Designing a minibinder against 7,8-dihydroneopterin aldolase

The target, bacterial 7,8-dihydroneopterin aldolase: MKIRLNEMVFYGFHGVNAEERSLGQRFIVSAVLHTNPTIDKTIRRLEDTIDYTKVYAEIKEIMESRQFYLLEDCANTIADKLLADFPLLEKLTICIQKPSVPIPGSLKSVEVILSRTRNNQEDNLSQ

The starting binder, 64 residues long: NSALEAEIARRESEIAQVEIKAEAYVESLRAEGISEAEIEYYLRMLEKNYKKMMRELAEARARQ

Modelled complex:
């Protein structure tokens, strides 16, 4: 199954610049979540799939309660949290877009895109 | 000493940015059509962050 959370808007204080860290800005986050397609026909209850309202809440908490110098670090933190908390999640893509500081040449925004596949479970079995 | 002085100056600069620019920034959000309910939420986030910055500056000054 593929689940998309499209263009979630958060207010955050991420960046290296003083204004970004003090005044903040709106960030636009999108997520694409993949689960194993072999279970698609067996989904009947919320526990059989990913609860995207909980995914939204976790992204919101990270975006609005944390402060990162780099959006790459923010994206990695979101990915780590989602893979840890949602066992059905096999692969994800996180897109974080911020309005850019005005730059000569009409750049409207900067977007960091992270794709992650669940790590090999052999590390968990070597206990 | 000079590293601590630089930290204090940076924190003072960040606080000054909020105090100088917050009102104009909020008006720009209104001009973009952002709702008053969303603006109120953003102002609460700004206030929370402002209080955090003030606390951190006070802590840095106490180490001076």
């Amino acid at each position: 199954m593929k689940i998309r959370l499209n263009e979630m808007v958060f207010y955050g204080f991420h960046g290296v610049n003083a204004e970004e860290r003090s005044l903040g800005q709106r960030f636009i986050v999108s997520a694409v979540l993949h689960t194993n397609p072999t279970i698609d026909k067996t989904i009947r209850r919320l526990e059989d799939t990913i609860d995207y309202t909980k995914v939204y809440a976790e992204i919101k908490e990270i975006m609005e309660s944390r402060q990162f110098y780099l959006l790459e670090d923010c994206a990695n933190t979101i990915a780590d949290k989602l893979l840890a908390d949602f066992p059905l999640l096999e692969k994800l893509t996180i897109c974080i877009q911020k309005p850019s500081v005005p730059i000569p040449g009409s750049l409207k925004s900067v977007e960091v895109i992270l794709s992650r596949t669940r790590n090999n479970q052999e590390d968990n079995l070597s206990q | 000493n000079s590293a601590l002085e630089a930290e204090i100056a940076r924190r003072e600069s960040e606080i000054a940015q909020v105090e100088i620019k917050a009102e104009a920034y909020v008006e720009s959000l209104r001009a973009e059509g952002i709702s008053e309910a969303e603006i109120e939420y953003y102002l609460r986030m700004l206030e929370k962050n402002y209080k955090k910055m003030m606390r951190e500056l006070a802590e840095a000054r106490a180490r001076q």

The site includes a target helix carrying Ala18, Glu19, Arg21, Ser22 and Leu23, strands bearing Tyr11 and Arg26, and nearby Phe13, Glu64 and Gln67. The binder meets it with two helices. Each trial mutates the best binder so far, called the reference. All structures, and all gains, losses and neutral effects, are computed rather than measured.

1. What's the verdict on Y41W, M45H and N49R? Prediction: strongly unfavourable, with much weaker binding. In the reference, binder Tyr41 hydrogen-bonds to target Glu64, Met45 lies against target Tyr11, Phe13 and Glu64, and Asn49 bonds to the target's backbone. The variant cannot be placed reliably, and no single mutation can be blamed.

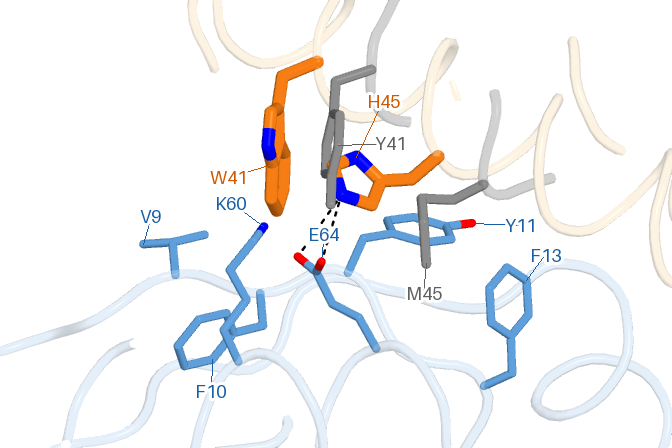
Y41W and M45H near target Tyr11, Phe13 and Glu64, with old side chains gray, new ones orange and target residues blue. Dashes in these pictures mark polar contacts in a single prediction; the text goes by what most predictions agree on, which may be fewer bonds.

2. Does Q17I damage binding? Prediction: it doesn't; binding improves. Binder Gln17 only grazes the target, whereas isoleucine rests on target Ala18, Glu19 and Leu23, probably burying more nonpolar surface. Binder Ile34 also gains contact with target Arg26. This variant becomes the reference.

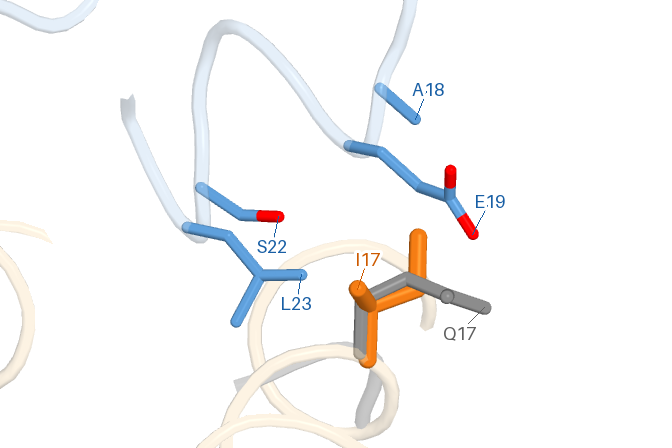
Q17I beside target Ala18, Glu19, Ser22 and Leu23.

3. Does M45Q sacrifice binding strength? Prediction: no, strength is roughly preserved. Glutamine, polar but similar to methionine in length, keeps the contact with target Tyr11 while losing Glu64. The reference keeps Met45.

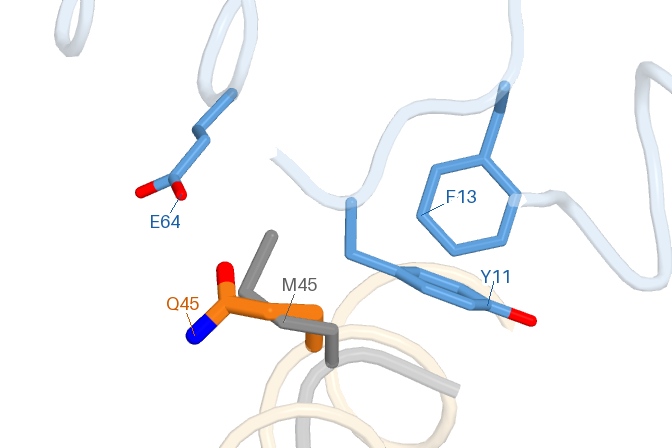
M45Q beside target Tyr11, Phe13 and Glu64.

4. Which way do K21H, I34E and L46Y shift affinity? Prediction: sharply downward. Binder Tyr46 adds hydrogen bonds to target Tyr11 and the Leu23 backbone, but His21 lacks lysine's salt bridge to target Glu19, and Glu34 leaves target Arg26. These and other losses may outweigh the new bonds.

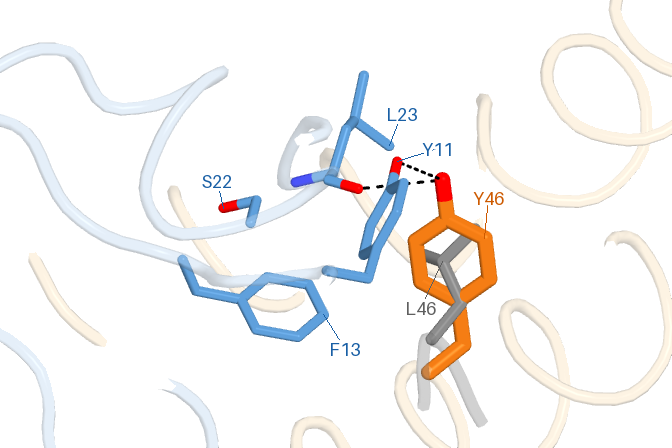
L46Y among target Tyr11, Phe13 and Leu23.

5. Should you prioritize E14M, K21N and I34L? Prediction: no; binding falls. Binder Met14 lies against target Arg21 and Ser22, and Leu34 preserves the contact with target Arg26. Neutral Asn21 cannot keep the binder's salt bridge to target Glu19, a plausible cost shared with trial 4.

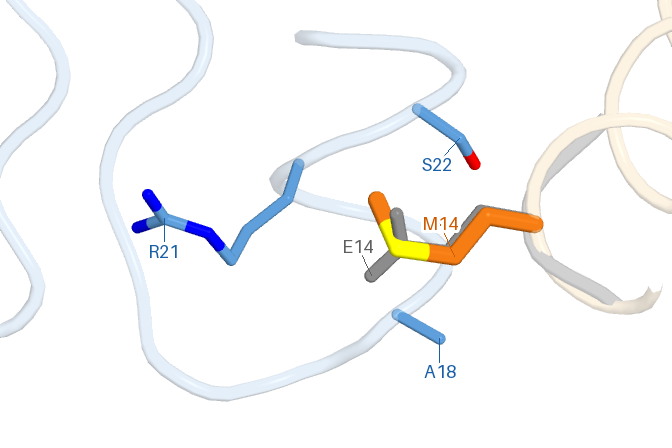
E14M near target Ala18, Arg21 and Ser22.

6. What's the verdict on E14Q, Y41R and N49Q? Prediction: neutral, with binding about unchanged. Binder Arg41 loses tyrosine's hydrogen bonds to target Lys60 and Glu64. Binder Gln49, still an amide, holds target Phe13 and the Arg21 backbone, while new bonds from binder Gln14 to target Ser22 and binder Glu38 to target Tyr11 may compensate. The reference stands.

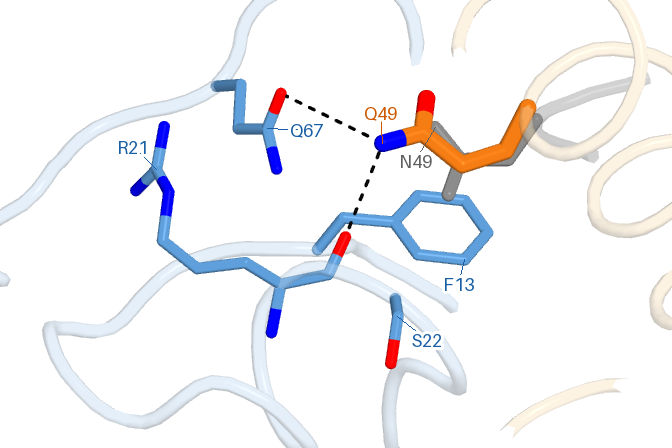
N49Q with target Phe13, Arg21, Ser22 and Gln67.

7. Do I17Q, V18L and R30I damage binding? Prediction: they do; binding suffers. Returning binder position 17 to glutamine gives up packing against target Glu19 and Leu23, a likely cost even though the larger Leu18 reaches target Leu23. Binder position 30 makes no lasting contact with either side chain.

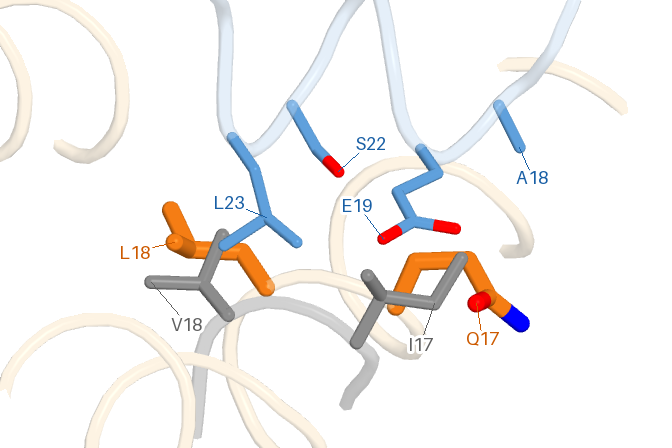
I17Q and V18L beside target Ala18, Glu19, Ser22 and Leu23.

8. Do Y42N, K52D and M53F sacrifice binding strength? Prediction: yes, a great deal. In the reference, Tyr42 lies against target Tyr11 and Arg26, Met53 touches target Ser22, and Lys52 skims target Gln67. Losing the tyrosine ring may matter, but no dependable model of the complex emerges to show it.

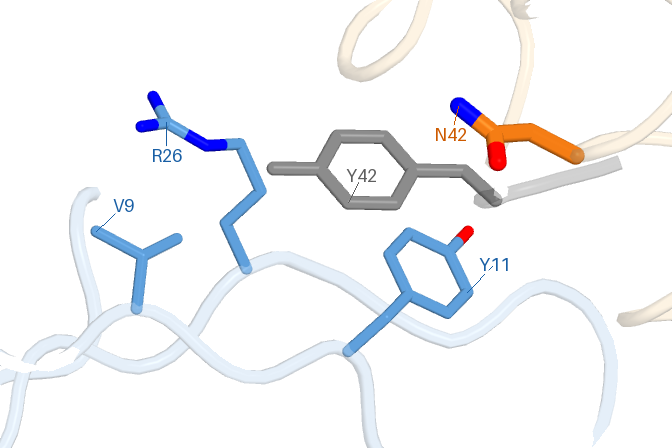
Y42N, laid onto the reference pose, near target Tyr11 and Arg26.

9. In which direction do I17Q, L46V and N49H move affinity? Prediction: neither; it likely stays about level. Binder Gln17 again loses packing, but Val46 adds target Phe13, and His49 sits against target Phe13 and Ser22 while keeping the bond to the Arg21 backbone. Such contacts may offset the loss. The reference is unchanged.

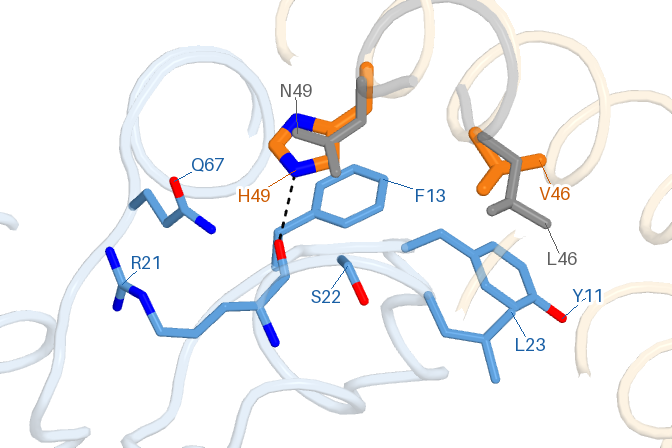
N49H and L46V among target Phe13, Arg21, Ser22 and Leu23.

10. Do A22M, Y42S and K52A deserve priority? Prediction: no; binding falls steeply. Binder Ala22 and Lys52 hardly reach the target, so suspicion falls on serine, too small to span target Tyr11 and Arg26 as tyrosine does. The binder's bulkier Met22 could also interfere, and the variant's placement is too uncertain to tell.

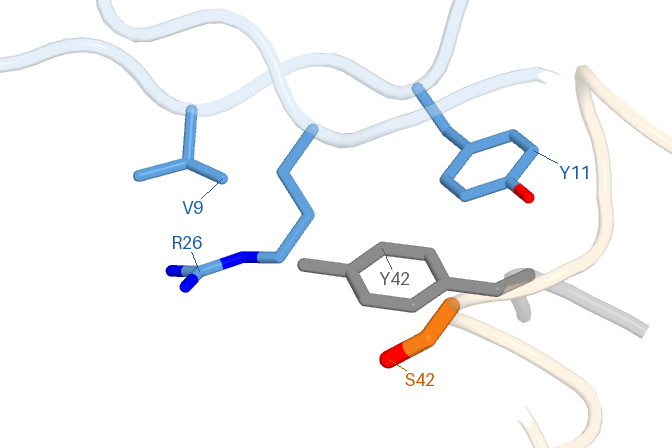
Y42S, laid onto the reference pose, near target Tyr11 and Arg26.

11. What's the verdict on I17P, V18A and Y42Q? Prediction: unfavourable, with weaker binding. Binder Pro17 loses target Ala18, the shortened side chain at binder position 18 only brushes target Ser22, and Gln42 keeps target Tyr11 but releases Arg26. Proline, lacking a backbone NH, may also strain the binder's first helix.

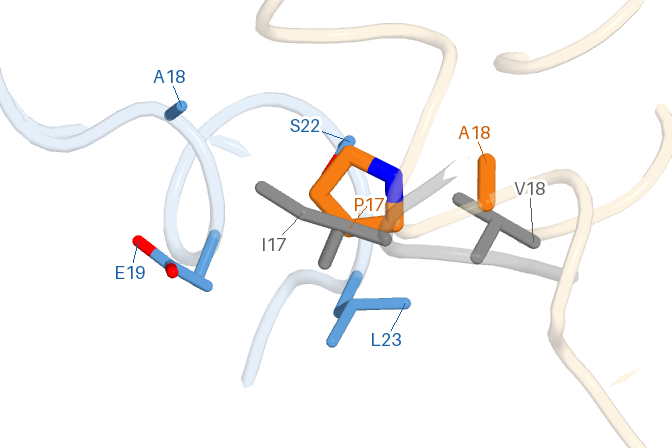
I17P and V18A beside target Ala18, Glu19, Ser22 and Leu23.

12. Do K21S, Y42H and L46V harm binding? Prediction: they do; binding weakens. Binder Ser21 forfeits the salt bridge to target Glu19, His42 keeps target Tyr11 but trades Arg26 for a bond to the Leu23 backbone, and Val46 shifts from target Leu23 to Phe13. Any of these could contribute.

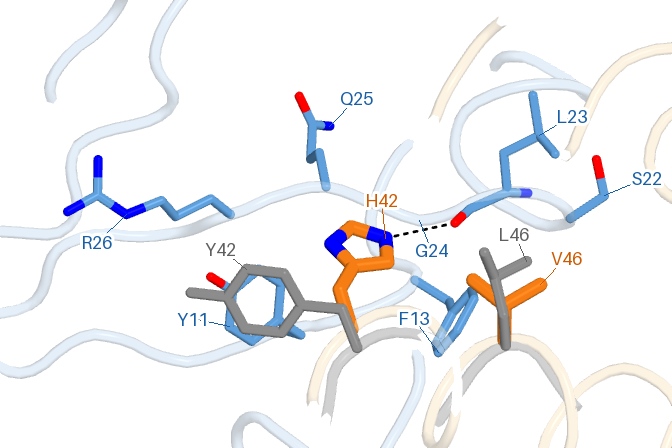
Y42H and L46V among target Tyr11, Phe13, Leu23 and Arg26.

13. Do V18N, Y25K and E32Q sacrifice binding strength? Prediction: no, strength improves. The backbone of binder Asn18 hydrogen-bonds to target Ser22, Lys25 gives up tyrosine's contact with target Tyr11, and Gln32 stays off the interface. Binder Glu38 now bonds to target Tyr11, perhaps using the vacated room, and binder Glu14 forms a salt bridge with target Arg21, although Tyr42 loses target Arg26. The mutations share the credit, and all enter the new reference.

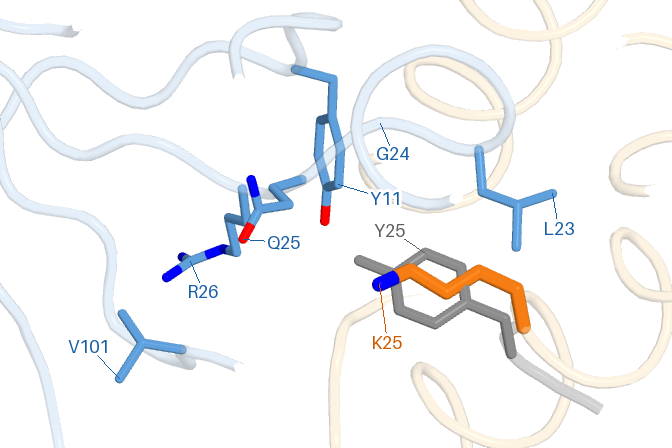
Y25K near target Tyr11, Leu23, Gly24 and Arg26.

14. Which way do I17N, A22V and I34W shift affinity? Prediction: far downward. Small, polar Asn17 scarcely reaches target Ala18, Glu19, Ser22 and Leu23, which isoleucine covers, and binder Val22 remains peripheral. Binder Trp34 reaches target Tyr11 while binder Glu38 loses it, suggesting competition for that ring.

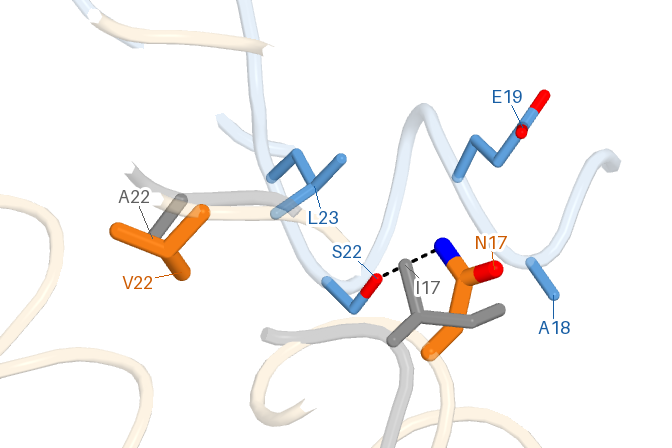
I17N and A22V beside target Ala18, Glu19, Ser22 and Leu23.

15. Should you prioritize E38Y? Prediction: no; binding drops heavily. Binder Glu38 nestles against target Tyr11 and Arg26, with a hydrogen bond to the first and a salt bridge to the second. Bulky, uncharged tyrosine holds neither, suggesting that this spot needs the carboxylate.

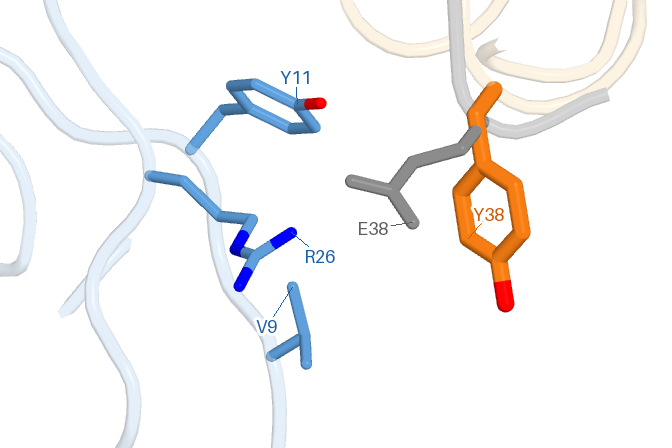
E38Y near target Val9, Tyr11 and Arg26.

16. What's the verdict on E38K? Prediction: very unfavourable, with far weaker binding. Lysine puts a positive charge where glutamate pairs with target Arg26. Repulsion is plausible, though no trustworthy bound arrangement is found, and trial 15 suggests that losing the acid may be enough.

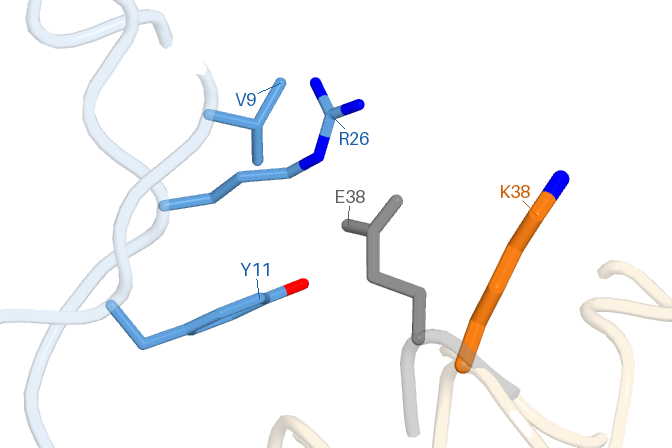
E38K, laid onto the reference pose, near target Tyr11 and Arg26.

17. Does M45Q damage binding in the present reference? Prediction: it does; binding suffers. Glutamine retains target Tyr11 and Phe13 but loses Glu64. The same loss is tolerated in trial 3, so the contacts do not explain the difference; the effect seems to depend on the surrounding sequence.

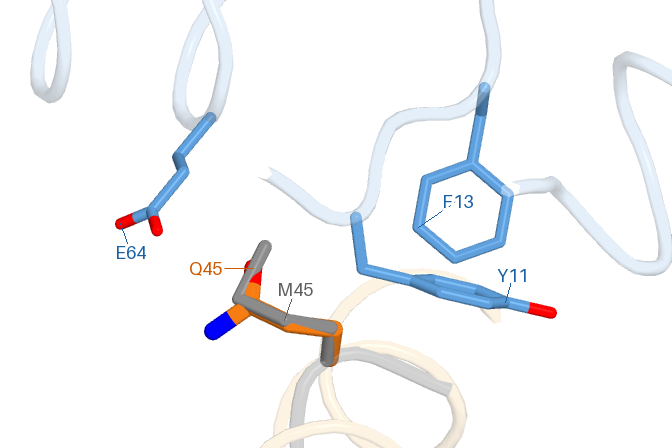
M45Q with target Tyr11, Phe13 and Glu64.

18. Do R10F, N18T and E38Y sacrifice binding strength? Prediction: yes, severely. Replacing binder Arg10 removes a like charge near target Arg21, but the variant also alters Asn18, which bonds to target Ser22, and loses the acid facing target Arg26. Its contacts cannot be modelled with confidence, though E38Y is already very costly alone.

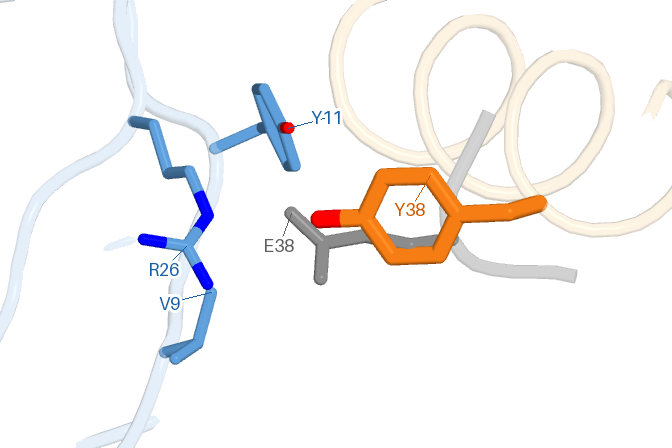
E38Y, laid onto the reference pose, near target Tyr11 and Arg26.

19. In which direction does E38P move affinity? Prediction: steeply downward. The binder sits differently, with Pro38 against target Tyr11 and Glu64 and without glutamate's hydrogen bond or salt bridge. Proline may disturb the second helix, but the missing carboxylate is common to every replacement tried here.

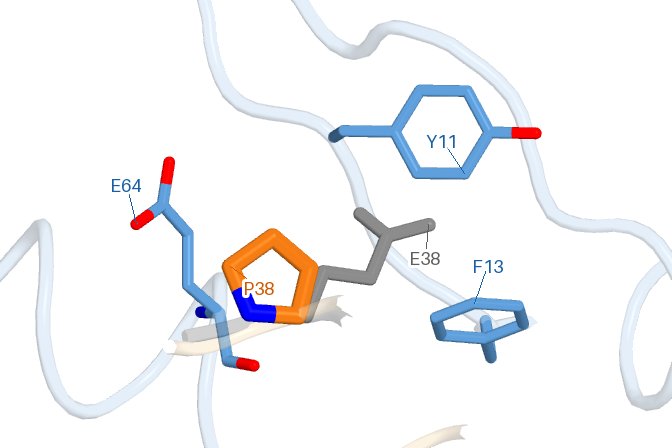
E38P, with the old binder laid onto the new pose, near target Tyr11, Phe13 and Glu64.

The best design comes from trial 13. It carries Q17I, V18N, Y25K and E32Q, has a confidently modelled interface, and is predicted to bind far better than the start.

Its sequence: NSALEAEIARRESEIAINEIKAEAKVESLRAQGISEAEIEYYLRMLEKNYKKMMRELAEARARQ

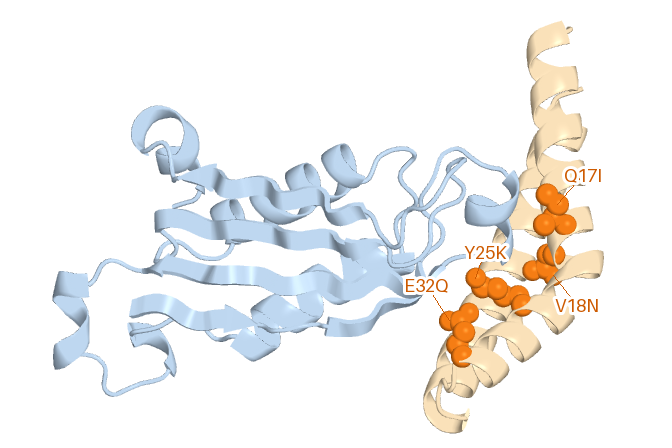
The final complex, with the target pale blue, the binder pale orange and side chains that differ from the start as orange spheres.

On the binder's first helix, the predictions favour nonpolar Ile17 against the target helix from Ala18 to Leu23. It is flanked by complementary charges, binder Glu14 for target Arg21 and binder Lys21 for target Glu19, although neither is tested alone. The binder's Asn18, Lys25 and Gln32 are favoured as a group, and its loop residue Ile34 supplies an aliphatic contact with target Arg26.

On the second helix, the clearest preference is for acidic Glu38, joining target Tyr11 and Arg26. In the final sequence, Met45 is favoured over polar glutamine against target Tyr11, Phe13 and Glu64. Combined mutations also point to keeping aromatic Tyr42 beside target Tyr11, and an amide or histidine at binder position 49 to bond with the target's Arg21 backbone.

The predictions discourage replacing the binder's Glu38, introducing proline into its helices, and combinations that shrink Tyr42 or remove Lys21. New contacts alone are a poor guide, since several variants gain them and are still expected to bind more weakly.